# Mutating a minibinder against a BirA family biotin ligase

The surface this binder covers centres on a target strand, flanked by helices and several loops. The target is the BirA family transcriptional regulator (biotin operon repressor / biotin-[acetyl-CoA-carboxylase] ligase) from Ekhidna, possibly a single domain of it, and the binder has 67 residues.

Target sequence: MHKIFAKPLFLGKKVDFLPQCHSTNDELLLLVKNSVVQEGSVIYTDHQLKGRGQRGNVWFDELGKNVLMSILLRPKFLSPTKQFYLNLITGLAIVDVLGEVLEGKVELKWPNDVYVNDRKIAGILIESNLRGTSLESAVIGIGLNVNQSGFNMHGATSLSLESGKHHDRFKLMELVVAQLEKWYLKLKGSNYEVILESYHDLLMWRGELHAFKGVAGTFKGEIVGINQHGNLAINVDGKLQYFGLKEVEFIN

Starting binder: DEKKYLVRYTNSNGDVITTLIVIDKDGDIRLINDSFDSDDDVKIIKPEGAPEQQALEFVKELYKDDE

In silico complex, binder last:
Amino acid sequence: MHKIFAKPLFLGKKVDFLPQCHSTNDELLLLVKNSVVQEGSVIYTDHQLKGRGQRGNVWFDELGKNVLMSILLRPKFLSPTKQFYLNLITGLAIVDVLGEVLEGKVELKWPNDVYVNDRKIAGILIESNLRGTSLESAVIGIGLNVNQSGFNMHGATSLSLESGKHHDRFKLMELVVAQLEKWYLKLKGSNYEVILESYHDLLMWRGELHAFKGVAGTFKGEIVGINQHGNLAINVDGKLQYFGLKEVEFIN
Amino acid sequence: DEKKYLVRYTNSNGDVITTLIVIDKDGDIRLINDSFDSDDDVKIIKPEGAPEQQALEFVKELYKDDE
Repeated sequence: MHKIFAKPLFLGKKVDFLPQCHSTNDELLLLVKNSVVQEGSVIYTDHQLKGRGQRGNVWFDELGKNVLMSILLRPKFLSPTKQFYLNLITGLAIVDVLGEVLEGKVELKWPNDVYVNDRKIAGILIESNLRGTSLESAVIGIGLNVNQSGFNMHGATSLSLESGKHHDRFKLMELVVAQLEKWYLKLKGSNYEVILESYHDLLMWRGELHAFKGVAGTFKGEIVGINQHGNLAINVDGKLQYFGLKEVEFIN
Repeated sequence: DEKKYLVRYTNSNGDVITTLIVIDKDGDIRLINDSFDSDDDVKIIKPEGAPEQQALEFVKELYKDDE
């Protein structure tokens, strides 16, 4: 079934629903590999299979409670070394939408999570293909907890739990894509400083002393921000140290 | 059967850059963002071996013009 998002100017003008899939990122990556896919194309689903083949004991009435979508960008203007900016603008877009609904503090946990009051509400997964030294495509995967109320793990929440009301998932997807388009146009205009400042203002634990686990063990430090390579900057005993993906774990 | 590689590269300015890549069965390379607390063990790149050397050379080429 073919749908569109009306609010964005050019993103979300082909929106496809799959009742279930392994992951929306995988489906969109495969589609891009095998056919001509327009920038801004979206795939969303009610349920992602996590490599087990069957959903275990999940009831069907829990299906379709969350945003599970992927969107295609073709950011050829962006140096691959700045690819992390796609993650920044996606996080900012999600926070913009949640800020219209929630009164609580919505924060970005480096590198790819959205938090409300120390609980995860959304995750971002970006997979990019290159052609030579150019970003040919980027698949932006977004998982946002909307109407789910039961979680097996402490540390997760949903928009319905935080707001006390039911929300329209399709409307939320449209709003997120509209905000992503706004930030994407700023990125295309090379407004790196504005994006980075906005991200820093929302960066979870920034300016606060917390515990972390690195390769060499547990330490305490204060997040300062991210550097020009997208690495996390932590002040440890008066010395600024930098951490890349998979190099540091947040300890609550 | 995709394999994830965490590649550490130090540029000419002394900055350490960490890049997470996937190499698929066809040899195609993707960049990914993924957190420390995600599900899979990630292989740390050393400069030996054909797939590890491919990953290192890819990252070096990617960053050679950002200095």

At the outset, the binder's third strand pairs with the target backbone at I126 and S128. Its second strand lies against target H229, G244 and L245, and its helix reaches P80, T81 and L130. All structures here are models, and every effect on binding is an estimate that no experiment has tested. Mutations are in the binder, and each variant is compared with the incumbent, the best design so far.

## Q53K

As a variant of the starting design, Q53K is predicted to be an equally effective binder. Neither glutamine nor lysine at this helix position holds a contact with the target, so the added charge has no obvious partner. Q53 stays.

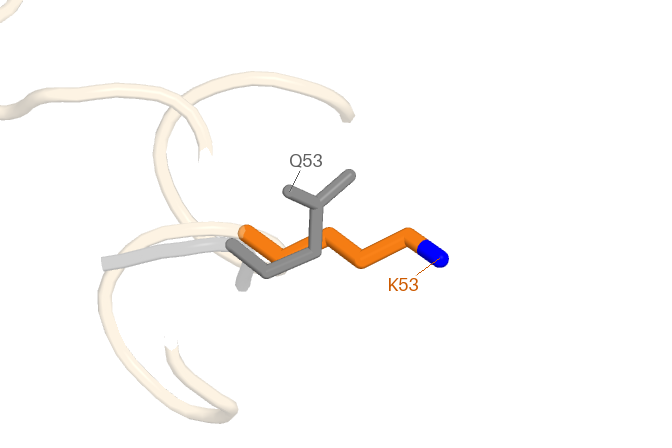
Binder mutation Q53K, with no target residue near enough to draw; close-ups show the old side chain in gray, the new one in orange and target residues in blue. In every panel, a dashed line is a polar contact in that particular model; a bond that most other predictions lack is treated as absent in the text.

## R30G

With R30G, the modelled interaction suffers. On the third strand, arginine packs against target L29 and N129 and forms a salt bridge with E127, whereas glycine only grazes S128 and N129. Binder I29 gains a backbone hydrogen bond to target L130, apparently too little to replace the packing and charge pairing. R30 is kept.

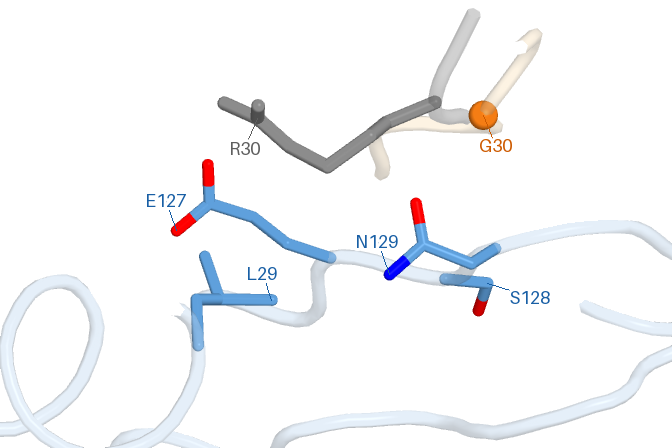
R30G beside target L29, E127, S128 and N129.

## T19Q

The T19Q mutant should bind more avidly than the incumbent, according to the prediction. Threonine on the second strand has no lasting target contact, while the longer glutamine just reaches target Q83. Binder D66 also settles against target H229. These modest additions may explain the gain, and T19Q is carried forward.

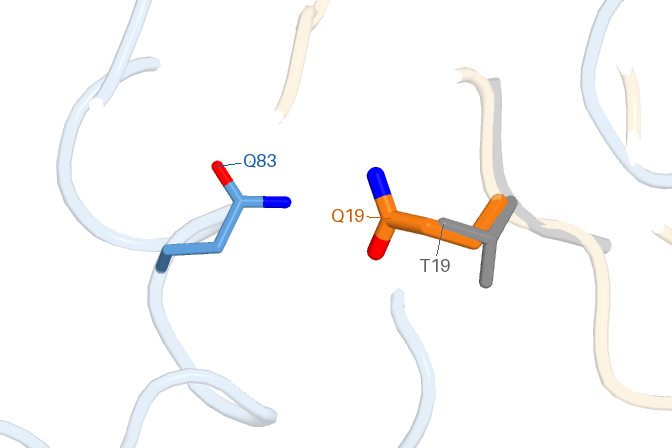
T19Q beside target Q83.

## D26Q

Set against the incumbent, D26Q is indistinguishable in predicted binding. The loop aspartate forms a salt bridge with target K33, which neutral glutamine merely brushes. The bridge seems dispensable, perhaps because binder D24 pairs with the same lysine in the starting model. The incumbent stands.

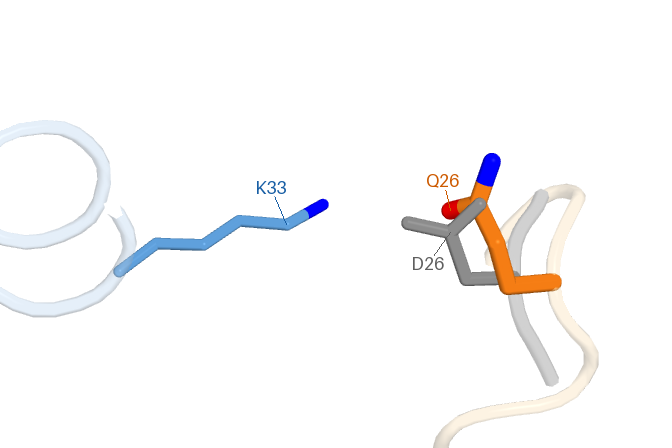
D26Q beside target K33.

## I32L/E61D

Checked computationally, I32L/E61D looks like a wash. Isoleucine on the third strand lightly touches target L125, I126 and E127, and leucine packs more fully against L125 and E127. Helix position 61 stays clear of the target with either acid. The closer packing brings no evident benefit in this pair, and neither mutation is adopted.

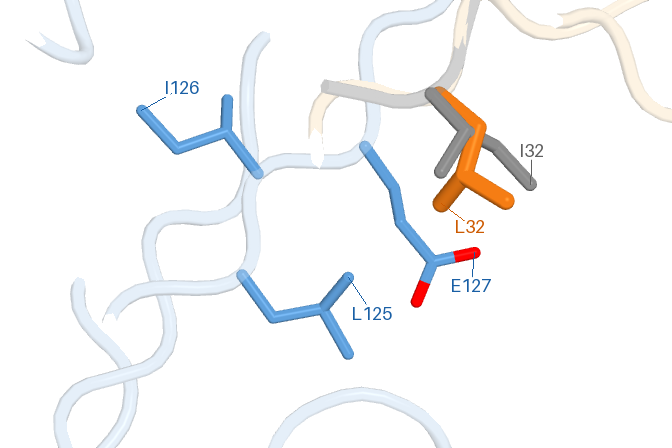
I32L beside target L125, I126 and E127.

## I17N/D66S

For I17N/D66S, predicted binding comes out worse than the incumbent's. On the second strand, isoleucine rests against target H229, while polar asparagine hardly meets it. At the helix end, aspartate hydrogen-bonds to target T81 and packs against T81 and H229, but serine retains only a light touch on T81.

Binder D15 also loses its hold on H229, and binder R8 its packing on target E247. Loosening around H229 is a plausible cause, though the two mutations cannot be separated here. Both are dropped.

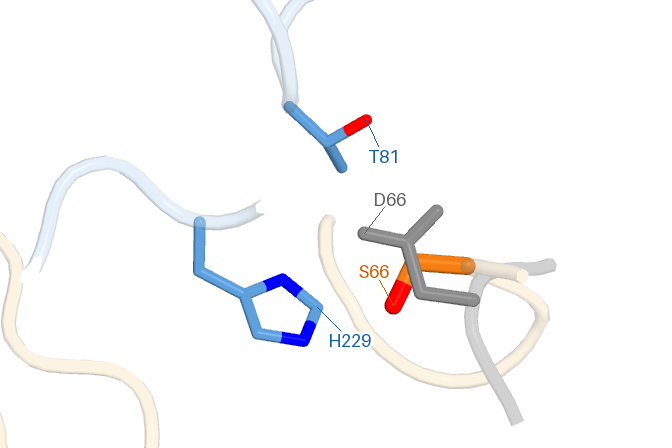
D66S beside target T81 and H229.

## L31K/V42P

As a variant of the incumbent, L31K/V42P is predicted to be a much weaker binder. L31 packs against target Q83 and L130 and shares a backbone hydrogen bond with S128, while loop residue V42 only skims target K246. The variant cannot be placed reliably on the target, so its contacts are unknown. Lysine could bring a charge into a partly nonpolar site, and proline could distort the loop. Either might be responsible, and neither is kept.

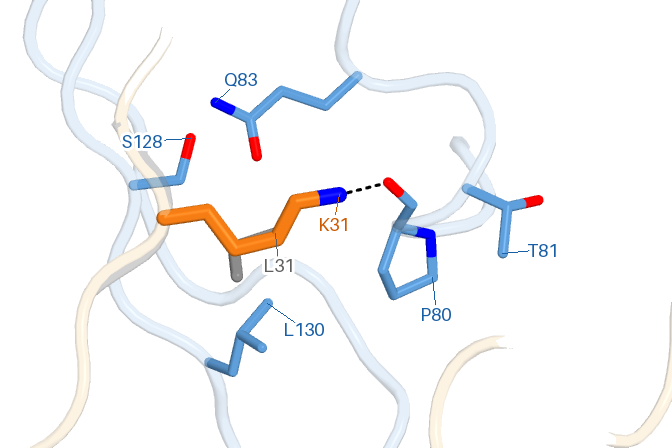
L31K beside target P80, T81, Q83, S128 and L130.

## D37E/Y63F

The computed interaction between the target and D37E/Y63F suffers. Loop residue D37 lies against target R55, whereas the longer glutamate makes only a glancing contact with N57. In the helix, phenylalanine packs on target T81 as tyrosine does, and binder L62 gains contact with target L130. The displaced acid is the more visible change, but loss of the tyrosine hydroxyl may also count. The pair is set aside.

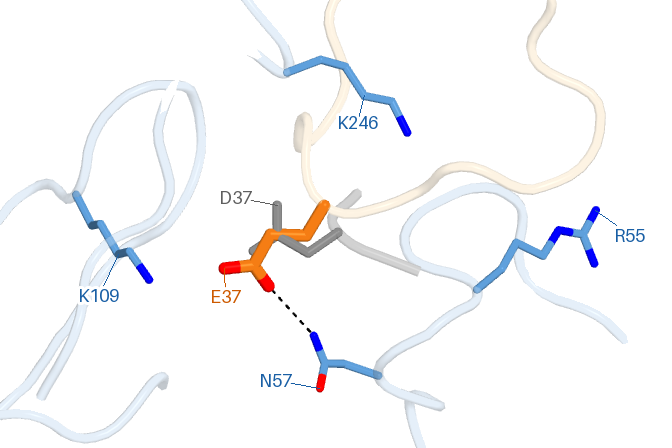
D37E with target R55, N57, K109 and K246.

## D66E

The D66E mutant is expected to bind just as the incumbent does. Glutamate preserves the hydrogen bond to target T81 and the packing against T81 and H229, so the helix end appears to have room for an extra methylene. D66 remains.

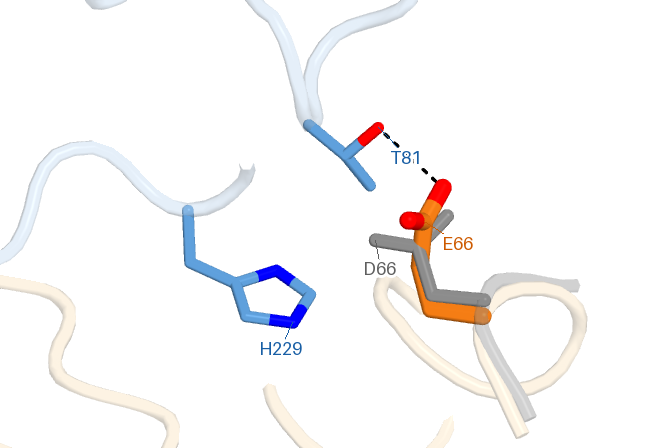
D66E beside target T81 and H229.

## E52Y

Compared with the incumbent, E52Y is superior in predicted binding. Neither residue at this helix position makes a sustained target contact, so the contacts do not explain the gain. E52Y joins T19Q in the incumbent.

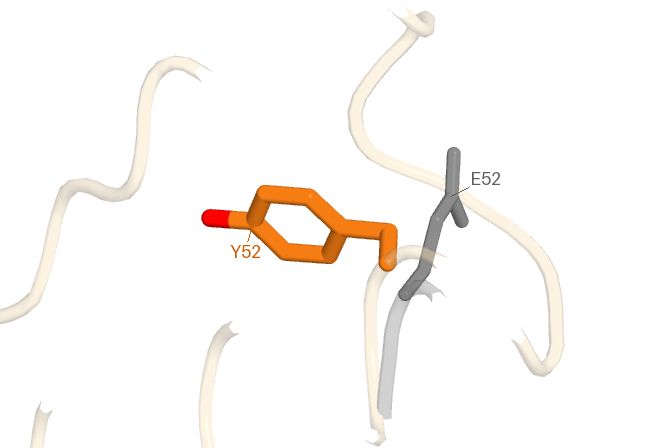
E52Y, with no target residue near enough to draw.

## D66N

Checked in the model, D66N looks like an even trade. Asparagine gives up the aspartate's contacts with target T81 and H229, while binder N33 gains packing on target N87. Those helix-end contacts therefore seem optional, which hints that I17N contributes to the earlier I17N/D66S loss without proving it. D66 is retained.

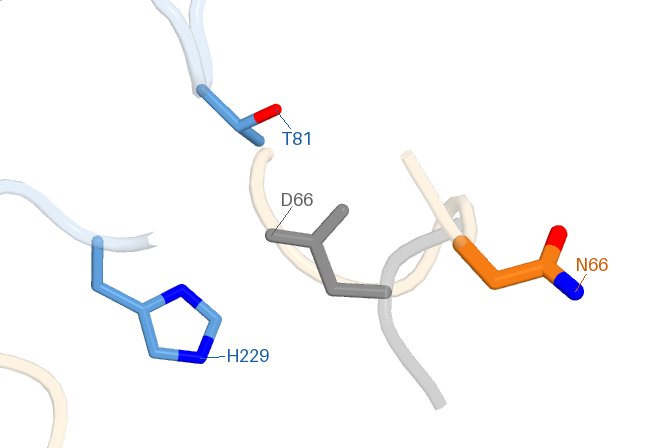
D66N beside target T81 and H229.

## T18V/D34G

For T18V/D34G, predicted binding comes out better than the incumbent's. Valine on the second strand packs against target G244 as threonine does, with a methyl in place of the hydroxyl. In the loop, aspartate rests on target L125, while glycine lightly touches N112, I124, L125 and L245.

Elsewhere, binder D15 gains a hydrogen bond to target Q228, and binder L20 packs on L245. Binder N33 trades its hydrogen bond to target Q83 for packing on F84, and binder F36 leaves K246. Less polar side chains may seat better on this largely nonpolar patch, but neither mutation can take the credit alone. Both are carried forward.

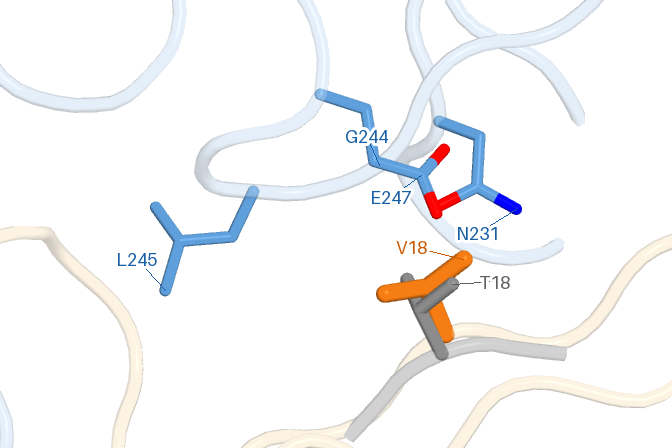
T18V beside target N231, G244, L245 and E247.

## G34E

As a variant of the new incumbent, G34E is computed to bind equally well. Glutamate replaces glycine's light contacts with packing and a salt bridge on target K246. Binder S35 gains hydrogen bonds to target D113 and K246, and binder N33 returns from F84 to Q83. However, binder Q19 loses its hydrogen bond to Q83, and binder F36 lifts off L125.

Gains and losses appear to cancel, so this position requires neither glycine nor the absence of charge. G34 stays.

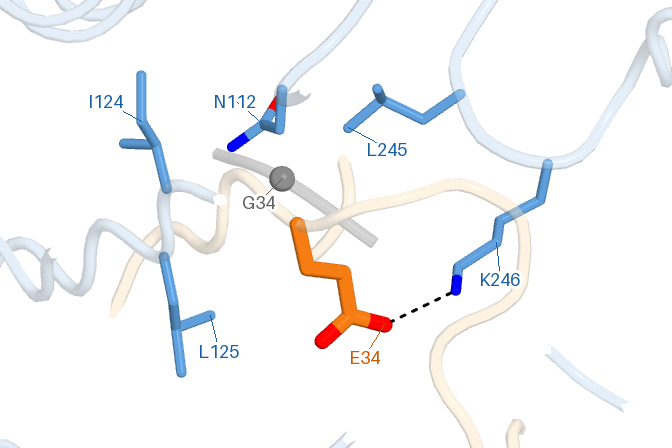
G34E beside target N112, I124, L125, L245 and K246.

## L31I

With L31I, the predicted interaction suffers. Isoleucine keeps leucine's packing on target Q83 and L130 and the backbone bond to S128. Nearby, though, binder I32 loses its packing on target E127, and binder N33 shifts from F84 to Q83. New contacts from binder R8 to the Y242 backbone and from binder Y63 to H229 evidently do not compensate.

Branching closer to the backbone may disturb how the strand sits. Together with the lysine variant, this suggests a preference for leucine's shape as well as its hydrophobicity. L31 is kept.

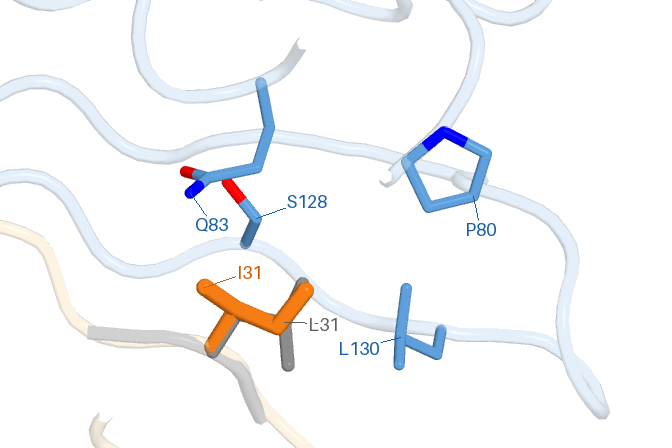
L31I beside target P80, Q83, S128 and L130.

## D37L

The D37L mutant is expected to bind less avidly than the incumbent. Aspartate now forms a salt bridge with target K120, whereas leucine finds no stable partner. Binder I29 also loses its backbone bond to target L130, and binder I32 its packing on E127. Since the glutamate variant also fares worse, albeit alongside Y63F, both charge and short reach may matter here. D37 stays.

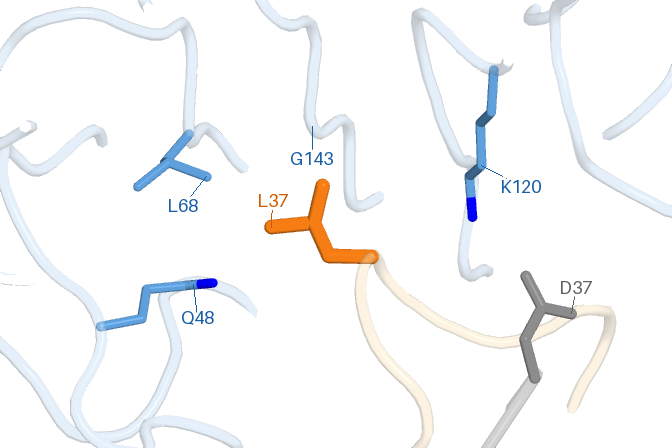
D37L with target Q48, L68, K120 and G143, with the old binder superimposed on the new pose.

## L62R

Set against the incumbent, L62R is markedly inferior in predicted binding. This helix leucine packs against target P80 and T133. Arginine keeps T133, reaches L130 and hydrogen-bonds to the G132 backbone, but leaves P80. Binder R8 also loses packing on target E247, D15 its bond to Q228, and N33 its contact with F84. A long, charged side chain probably fits poorly by this nonpolar patch and unsettles the wider interface. L62 is retained.

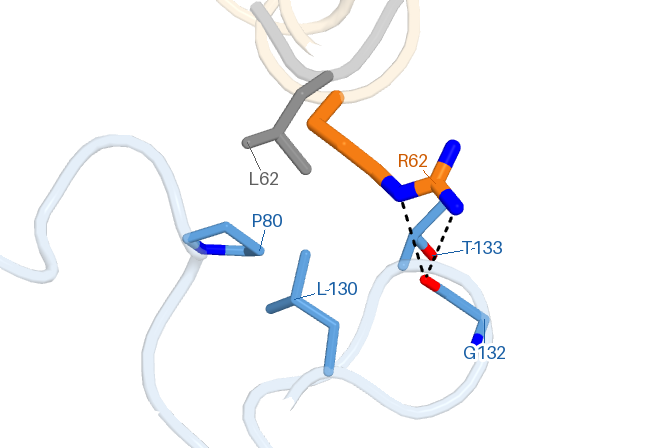
L62R beside target P80, L130, G132 and T133.

## The final design and what the target favors

The best design carries T18V/T19Q/D34G/E52Y. It is predicted to bind far better than the starting design, with a confidently modelled interface.

Final binder: DEKKYLVRYTNSNGDVIVQLIVIDKDGDIRLINGSFDSDDDVKIIKPEGAPYQQALEFVKELYKDDE

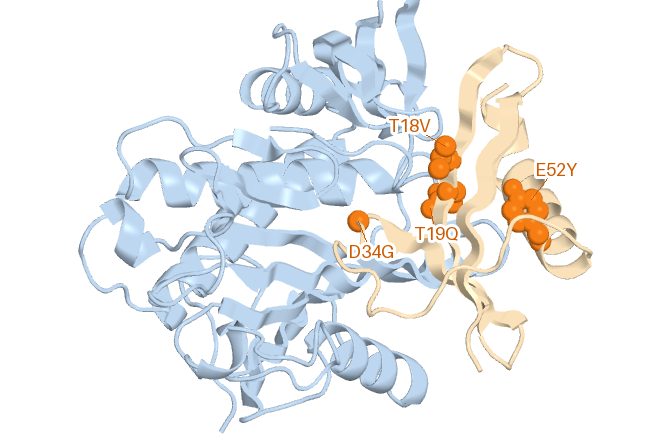
The final complex, with the target in pale blue, the binder in pale orange and side chains that differ from the start as orange spheres.

The predictions favor a third strand that pairs with target I126, S128 and L130, with arginine at binder position 30 to meet E127 and leucine at 31 against Q83 and L130. They also favor leucine at 62 against target P80 and aspartate at 37 near K120. On the second strand, glutamine at 19 reaches target Q83, and isoleucine at 17 is probably worth keeping against H229. V18 and G34 are supported only as a pair, and Y52 helps for reasons the contacts do not reveal.

Binder positions 26, 34, 53 and 66 tolerate certain substitutions, as do 32 and 61 when changed together. The models argue against stripping the side chain from 30, putting isoleucine at 31, removing the acid at 37 or placing arginine at 62, and they suggest caution with lysine at 31 or proline at 42. A new salt bridge or hydrogen bond is no sure gain when it costs contacts elsewhere.